# Nanobody substitutions against a DUF6968 domain-containing protein

Target, a DUF6968 domain-containing protein: MQADRLGKPLFTRTYHYGDGRKLVVRIWNPNKTQAPMFCWYQMGDGSLQRVPGVDPLGALFTAMRAIEMHLSYIRKNTDKELHWKGALPEGELGLPTFYPNDEKKD

Starting nanobody, numbered sequentially along the chain: QVQLVESGGGLVQAGGSLRLSCAASGITLSDHTLAWYRQDPGKQRALVARINTKGKTKYDDSVKGRFTISRDNAKNTVHLQMNSLKPEDTAVYYCNAFNLDKAAFYWGQGTQVTVSS

The predicted pose of the binder on its target:
């Protein structure tokens, strides 16, 4: 599946690696009319990913969490300087970090 | 199918040297940040050395001056020269490649390094 078959993304955001290269994150509109509900997203030029939800909002929220987990993993394990330019506060990735029962994220 | 294969591990006496090699298939390492990690039993993998696509390196403090990471893009390999080995360097060593454009990680299966006193 190639991204151009999904039409225009609902959202895009650009992150930067420490060497200045860009990582463009894309999220597409969730399907709204037929179960199962799902949301497509893409990290840079990587493989398209799809996450399910009980409704379109749930699928979208799950996609944002999956993206945050991926970005945090990159930051922890490779590029500590991975950042969202202009973030407030500085260093924020700007995506939800919710964990049930408030356990610390690795 | 992407595969990273480590070689060059083994048993060596303290003060000795080993050269670890990692060969890739299914990906072109020139597009990747490359690294060696080590894993001790019951612990998370820890960075030993990293080399980015421009050749800039970073080392864990415990190995600075003793270990050297290098890349050979023409042969699609990454290496770790391990000199002045200590028993504390005993671990499983993993090759890692990260493609910046695809945000994708690849891991080898690991090679055992054992340093006897």
């Amino acid at each position: 599946m190639q991204a151009d078959r999904l039409g225009k993304p609902l959202f895009t955001r650009t992150y930067h690696y420490g060497d200045g290269r860009k990582l463009v994150v894309r999220i597409w509109n969730p399907n709204k009319t037929q179960a199962p509900m799902f949301c497509w997203y893409q990290m840079g030029d990587g493989s398209l990913q799809r996450v399910p939800g009980v409704d379109p909002l749930g699928a979208l929220f799950t996609a944002m969490r999956a993206i945050e987990m991926h970005l945090s993993y990159i930051r922890k394990n490779t590029d500590k300087e991975l950042h969202w330019k202009g973030a407030l506060p500085e260093g924020e990735l700007g995506l939800p970090t919710f964990y049930p029962n408030d356990e610390k994220k690795d | 199918q992407v595969q990273l294969v480590e070689s060059g591990g083994g048993l060596v006496q303290a003060g000795g040297s080993l050269r670890l090699s990692c060969a890739a298939s299914g990906i072109t390492l020139s597009d990747h940040t490359l690294a060696w990690y080590r894993q001790d039993p019951g612990k998370q993998r820890a960075l030993v050395a990293r080399i980015n696509t421009k050749g800039k390196t970073k080392y864990d403090d415990s190995v600075k001056g003793r270990f050297t990471i290098s890349r050979d893009n023409a042969k699609n390999t990454v290496h770790l020269q391990m000199n002045s080995l200590k028993p504390e360097d005993t671990a499983v060593y993993y090759c890692n490649a990260f493609n910046l454009d695809k945000a994708a990680f690849y891991w080898g299966q690991g090679t055992q390094v054992t340093v006897s006193s």

Every structure and binding outcome here is a computed prediction, and nothing has been measured.

## Mutant 1

The Arg50Met/Leu100Ile/Asp101Leu/Phe105Tyr mutant should bind the target far less avidly than the running best, here the starting design. No reliable pose emerges. All of the original residues touch the target: Arg50 rests against its Thr78, Leu100 against Tyr17, and Phe105 against Tyr73, Ile74 and Thr78, while Asp101 forms a backbone hydrogen bond with Asp45. With so much changed, the loss cannot be assigned to one position.

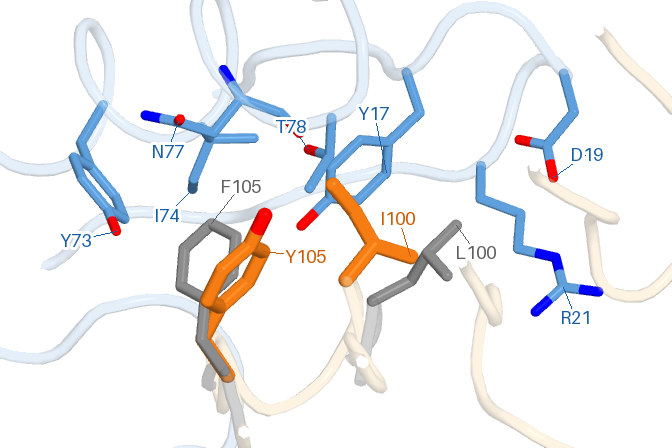
Phe105Tyr and Leu100Ile overlaid on the earlier pose, with old side chains gray, new ones orange, and target residues including Tyr17, Tyr73 and Ile74 blue. Only one of the repeated predictions is pictured each time, with dashes for its possible hydrogen bonds; a bond that most other predictions lack is treated as absent in the text.

## Mutant 2

Thr33Gln/Asn52Ser/Lys54Asp/Leu100Phe vs. the running best: a large predicted binding advantage to the variant. In CDR1, Thr33 has no stable contact, but the longer Gln33 hydrogen-bonds to the target backbone at Asn77 and Asp79 and lies against Thr78. Ser52 in CDR2 adds a hydrogen bond to target Asp79, and framework Tyr37 gains one to Asn77.

In CDR3, Phe100 keeps leucine's contact and backbone hydrogen bond with target Tyr17 and also reaches Arg21 and Lys80. An aromatic face generally suits such long, cationic side chains. Position 54 gives up a faint contact with target Asp19, and Thr53 loosens from Arg21. The gain plausibly comes from the new hydrogen bonds and broader packing, though no substitution is isolated. All four carry forward.

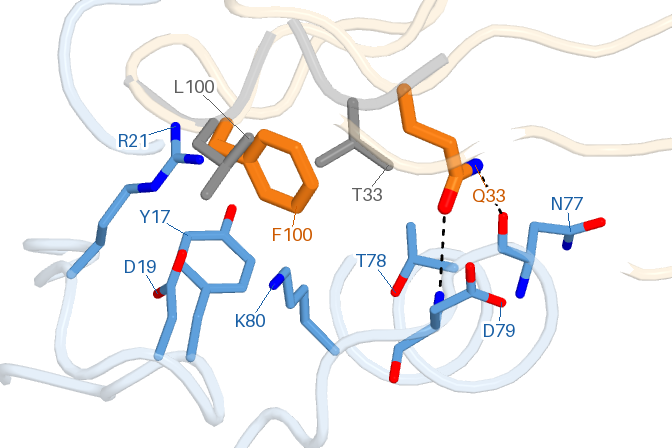
Leu100Phe and Thr33Gln with target Tyr17, Arg21 and Asn77 through Lys80.

## Mutant 3

In the presence of Arg50Tyr and Phe105Ala, predicted binding appears greatly diminished. In the running best, Arg50 touches target Thr78 and forms a salt bridge with Asp79, whereas the uncharged Tyr50 finds no lasting partner. Phe105 covers the target's helical Tyr73, Ile74 and Asn77, while alanine only grazes Tyr73 and Thr78. Binder Gln33 loses its contacts too, suggesting that these parts of the interface support one another.

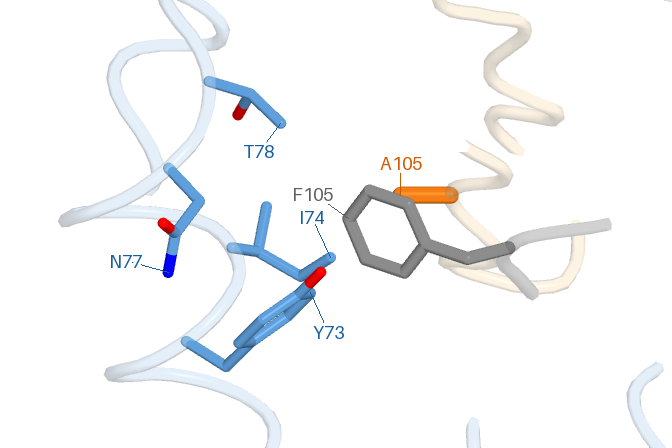
Phe105Ala beside target Tyr73, Ile74, Asn77 and Thr78.

## Mutant 4

Tried Arg50Tyr, Thr53Gly, Phe100Ala and Phe105Met; binding drops sharply, per model. The complex has no dependable pose. Thr53 only brushes target Arg21, so the likelier costs are the Arg50 salt bridge and the CDR3 rings. Alanine is too small to span target Tyr17, Arg21 and Lys80, and methionine offers the helix no flat face.

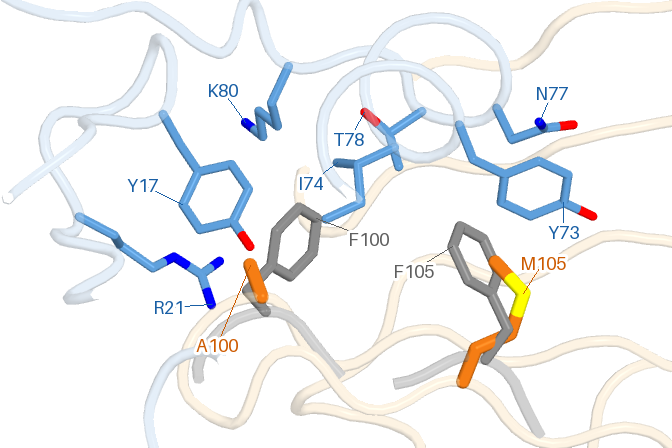
Phe105Met and Phe100Ala overlaid on the earlier pose near target Tyr17, Arg21, Tyr73 and Ile74.

## Mutant 5

With Ser52Tyr and Ala103Met, the predicted association seems to deteriorate badly. Tyr52 loses serine's hydrogen bond to target Asp79. Ala103 sits against target Leu23 and hydrogen-bonds through its backbone to His70, whereas Met103 touches Met43, His70 and Ile74 in a different binding pose. One or both larger side chains may not fit the original arrangement.

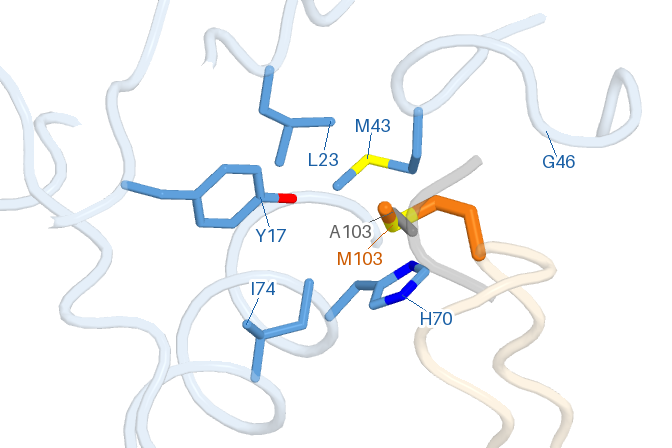
Ala103Met among target Leu23, Met43, His70 and Ile74.

## Mutant 6

The Thr53Leu/Phe98Arg/Ala103Phe/Phe105Leu mutant should bind much less avidly than the running best. Its placement is unresolved. Phe98 in CDR3 normally nestles against target Tyr17, Ile74 and Thr78, a largely nonpolar spot where arginine's charge would probably be unwelcome. Extra bulk at 103 and the missing ring at 105 could also contribute.

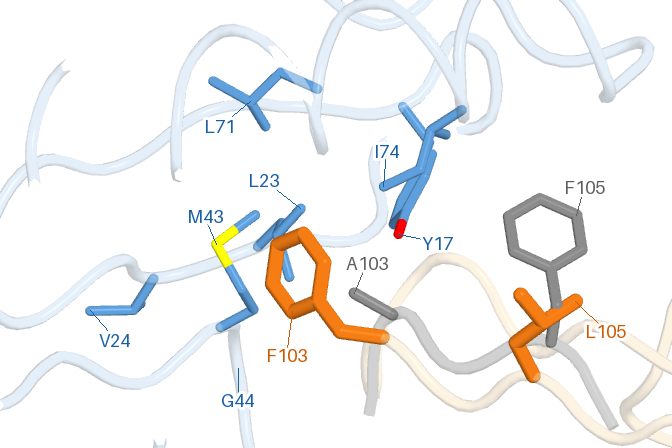
Ala103Phe and Phe105Leu overlaid on the earlier pose near target Leu23, Met43 and Ile74.

## Mutant 7

His32Met/Lys56Ser vs. the running best: the predicted binding advantage goes to the variant. Neither histidine nor methionine at CDR1 position 32 holds a target contact. In CDR2, Lys56 has none either, and Ser56 only skims target Asp79. These contacts do not explain the gain, although an indirect effect on loop shape is possible. Both substitutions join the running best.

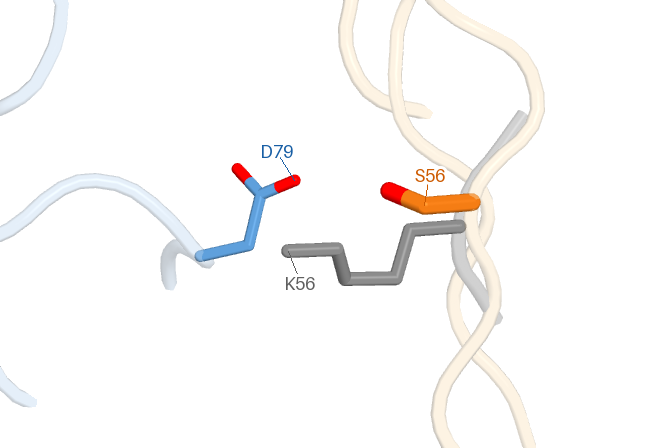
Lys56Ser near target Asp79.

## Mutant 8

In the presence of Met32Phe, Gln33Ser, Asp54Ser and Asn99Asp, predicted binding appears severely diminished. The model cannot settle on a pose. Of the replaced residues, only Gln33 has stable target contacts, and serine is probably too short to reproduce its hydrogen bonds to the Asn77 and Asp79 backbone. The other substitutions could still matter indirectly.

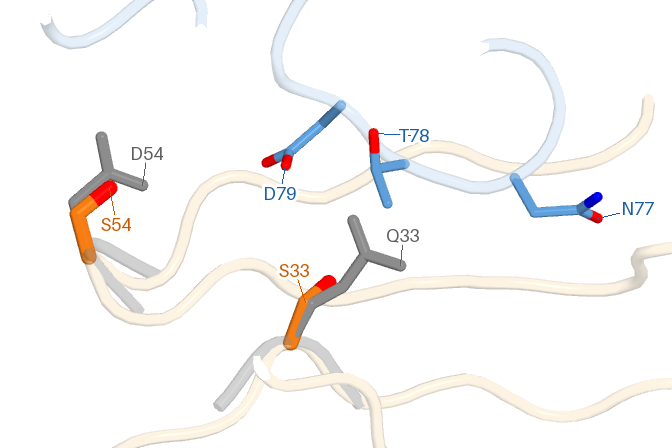
Gln33Ser and Asp54Ser overlaid on the earlier pose beside target Asn77, Thr78 and Asp79.

## Mutant 9

Tried Met32Gln, Gln33Ser, Asn99Asp and Ala104Gln; binding falls steeply, per model. Ser33 loses glutamine's hydrogen bonds and keeps just a glancing contact with target Asp79. Positions 32, 99 and 104 have no persistent contact before or after. New hydrogen bonds, from the binder's Asp31 backbone to target Arg21 and from Arg50 to the target's Asn77 backbone, apparently do not compensate.

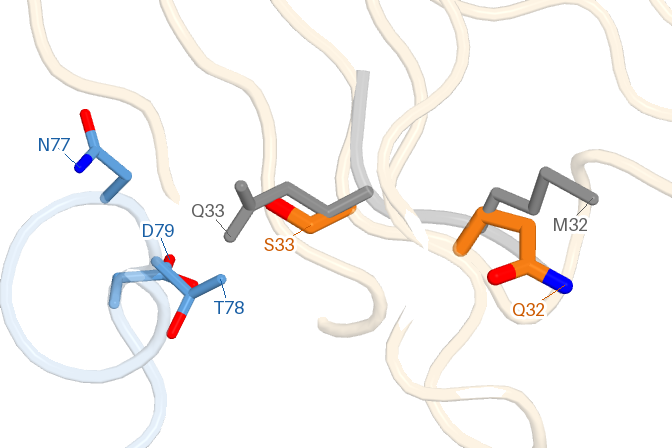
Gln33Ser and Met32Gln with target Asn77, Thr78 and Asp79.

## Mutant 10

With Arg50Ser, Ser52Thr, Phe98Tyr and Phe100Tyr, the modelled association seems to deteriorate greatly. No trustworthy pose is found. Ser50 lacks the reach of arginine, which now lies against target Thr78 and Asp79, and Thr52 adds a methyl beside the hydrogen bond to Asp79. Each tyrosine brings a hydroxyl that needs room and a partner, but this combination cannot show whether either is tolerated alone.

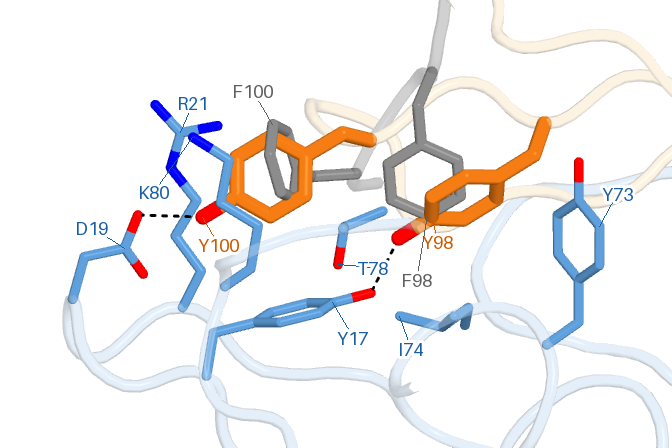
Phe100Tyr and Phe98Tyr with target Tyr17, Arg21, Ile74, Thr78 and Lys80.

## Mutant 11

The Phe100Arg/Ala103Tyr mutant should bind far less avidly than the running best. It yields no convincing pose. Arg100 would put a positive charge where phenylalanine meets target Arg21 and Lys80, inviting repulsion. Tyr103 would need much more space than alanine occupies by target Leu23 and His70. Either could account for the loss.

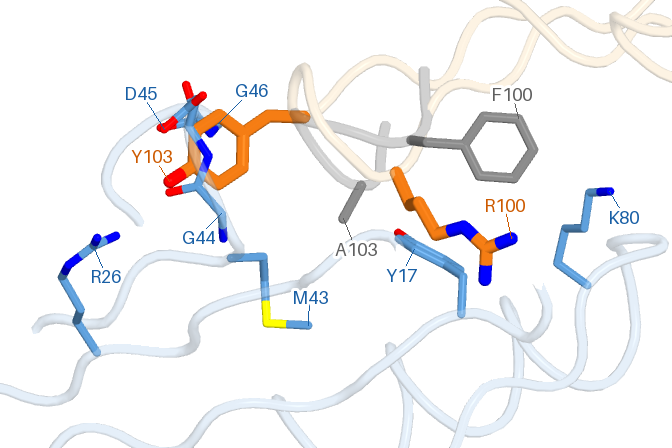
Ala103Tyr and Phe100Arg overlaid on the earlier pose near target Tyr17, Met43 and Lys80.

## Mutant 12

Gln33Tyr/Arg50Tyr/Phe98Trp/Phe100Met vs. the running best: a wide predicted binding advantage to the running best. The variant cannot be placed with confidence. Rigid rings replace the flexible polar side chains that meet the target's Asn77 to Asp79 stretch. Tryptophan may also crowd the Phe98 site by target Tyr17 and Ile74, while Met100 gives up the aromatic face.

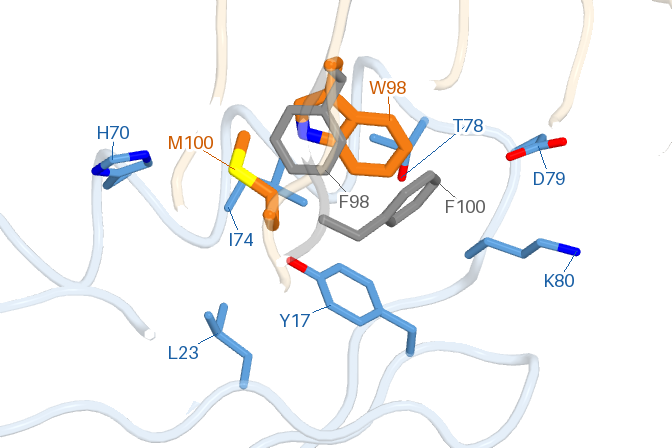
Phe100Met and Phe98Trp overlaid on the earlier pose near target Tyr17, Ile74, Thr78 and Lys80.

## Mutant 13

In the presence of Gln33Thr, Phe100Asn, Asp101Ser and Phe105Tyr, modelled binding appears much diminished. The nanobody adopts another pose, in which Thr33 and Ser101 have no lasting contacts. Asn100 leaves target Tyr17, Arg21 and Lys80 and merely brushes Tyr73. Tyr105 keeps target Tyr73 but loses Ile74 and Asn77. Some of these losses may follow from the repositioning rather than from local chemistry.

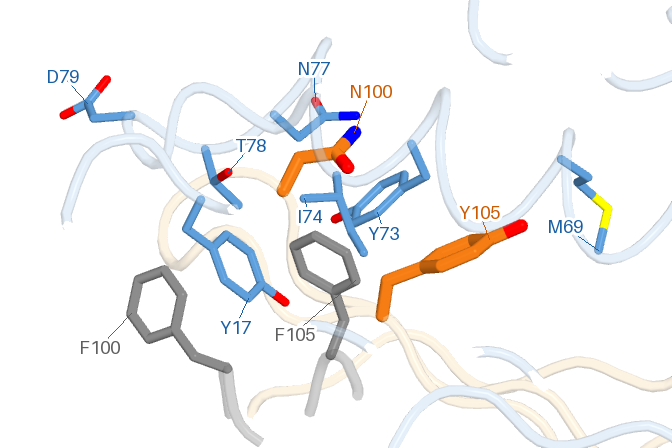
Phe105Tyr and Phe100Asn with target Tyr17, Tyr73, Ile74 and Asn77.

## Mutant 14

Tried Asp31Val, Arg50Lys, Thr53Ile and Phe105Gly; binding plunges, per model. The pose is indeterminate. Asp31 and Thr53 have only marginal contact with target Arg21, whereas Gly105 removes the entire side chain that covers the helix. Lys50 keeps the charge near target Asp79 but lacks arginine's broad guanidinium group. Its own effect cannot be separated here.

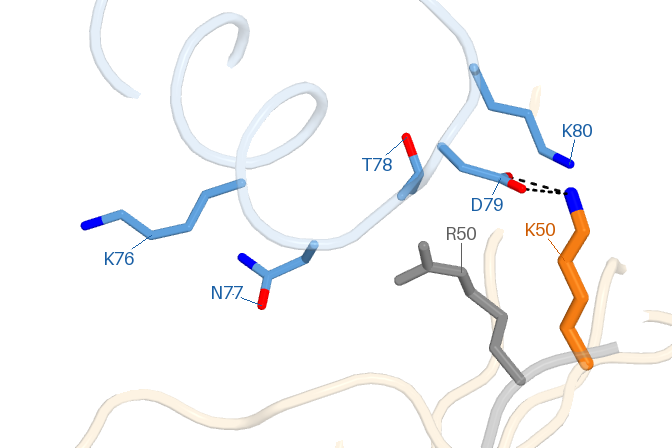
Arg50Lys beside target Lys76 through Lys80.

## Mutant 15

With Gln33Ser and Phe100Leu, the predicted association seems to deteriorate substantially. The pose shifts, yet Leu100 retains the backbone hydrogen bond to target Tyr17 and the contacts with Tyr17, Arg21 and Lys80. Ser33 loses all of glutamine's contacts. That points toward position 33, although leucine may fit the same partners less well than phenylalanine does.

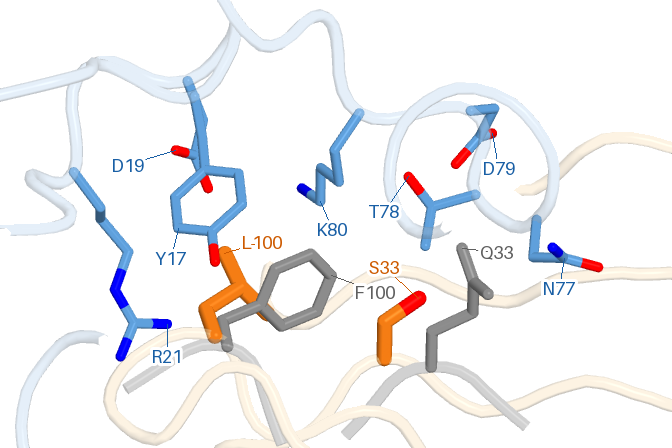
Phe100Leu and Gln33Ser with target Tyr17, Arg21 and Asn77 through Lys80.

## Mutant 16

The Ser30Lys/Gln33Glu/Asn99Asp/Ala104Glu mutant should bind much less avidly than the running best. Glu33 still touches target Thr78 and hydrogen-bonds to the Asp79 backbone, but it loses the bond to Asn77 and brings a negative charge close to Asp79. Glutamate has glutamine's length without its amide donor, so reach alone seems insufficient. Glu104 gains hydrogen bonds to target Ser47 without rescuing the design, and positions 30 and 99 remain without stable contacts.

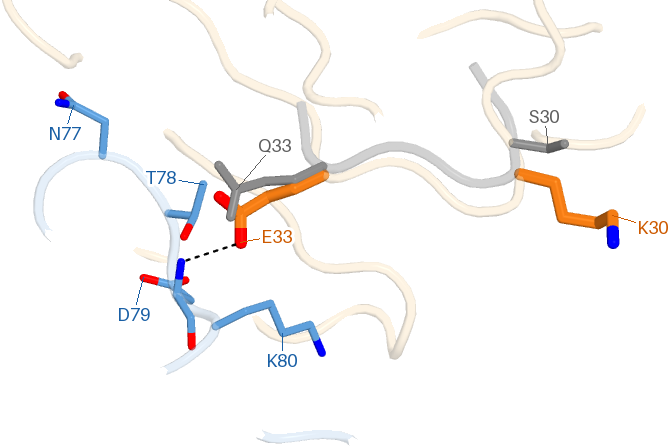
Gln33Glu and Ser30Lys with target Asn77 through Lys80.

## Mutant 17

Thr53Val/Lys102Asp vs. the running best: predicted binding strongly favors the running best. Valine, like threonine, only grazes target Arg21. In CDR3, Lys102 lies along the target's Asp45 and Gly46 loop, while Asp102 loses that packing and sets a like charge near Asp45. Since binder Asp101 is already close by, a buildup of negative charge is the likeliest explanation.

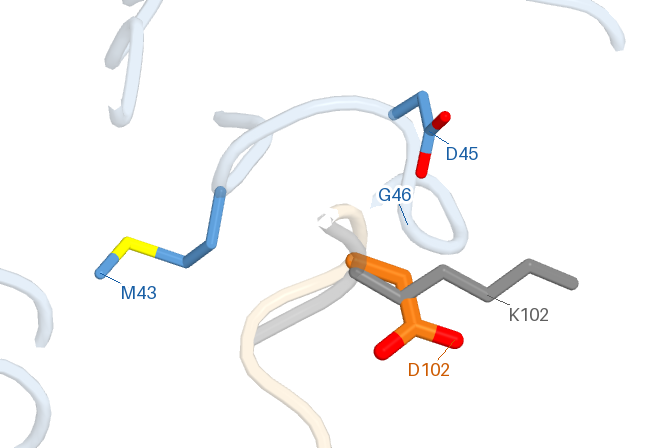
Lys102Asp near target Met43, Asp45 and Gly46.

## Mutant 18

In the presence of Met32Leu, Gln33Ser, Asn99Asp and Asp101Thr, predicted binding appears greatly diminished. Thr101 preserves the backbone hydrogen bond to target Asp45, rests against it and removes the like-charge pairing, which looks locally favorable. However, Ser33 trades glutamine's hydrogen bonds for a faint touch on target Asp79, probably masking any benefit. Leu32 and Asp99 make no stable contacts, though Asn99Asp appears only in losing mutants and cannot be cleared.

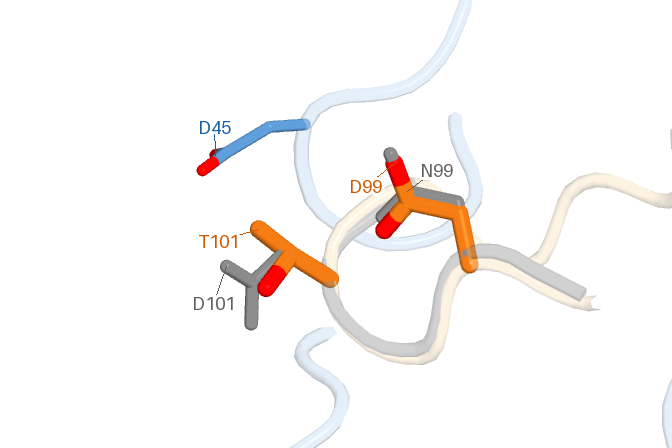
Asp101Thr and Asn99Asp with target Asp45.

## The overall best design

The best design is mutant 7, which combines Thr33Gln, Asn52Ser, Lys54Asp and Leu100Phe with His32Met and Lys56Ser. It is predicted to bind far better than the start, with a confidently modelled interface.

Final sequence: QVQLVESGGGLVQAGGSLRLSCAASGITLSDMQLAWYRQDPGKQRALVARISTDGSTKYDDSVKGRFTISRDNAKNTVHLQMNSLKPEDTAVYYCNAFNFDKAAFYWGQGTQVTVSS

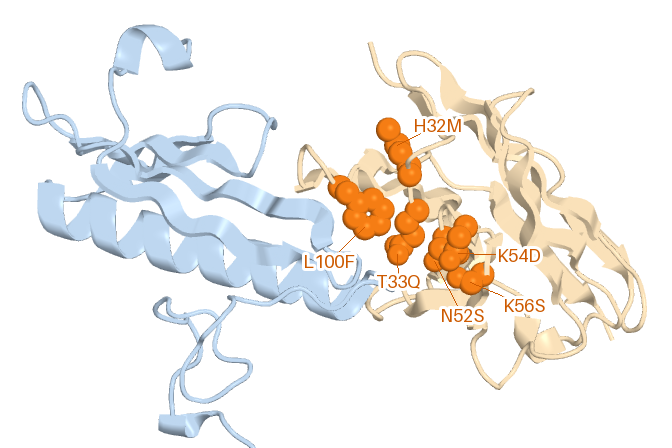
The whole final complex, with the target pale blue, the binder pale orange and side chains that differ from the start as orange spheres.

## What this target wants from a binder

Along the target's Asn77 to Asp79 stretch, the predictions favor polar partners: a long, neutral amide at binder position 33 to reach the backbone, arginine at 50, a small hydroxyl at 52, and framework Tyr37 to bond with Asn77.

In CDR3, they favor phenylalanine at 98 against target Tyr17, Ile74 and Thr78, at 100 against Tyr17, Arg21 and Lys80, and at 105 against Tyr73, Ile74 and Asn77. Position 103 seems best kept small beside target Leu23 and His70. At the target's Asp45 loop, position 101 bonds through its backbone and may accept a neutral side chain, while lysine is favored at 102.

The predictions argue against short, bulky or acidic residues at 33, acid at 102, positive charge at 98 or 100, bulk at 52 or 103, and replacing Arg50 or Phe105. Every mutant carries several substitutions, so these preferences are inferences from combinations.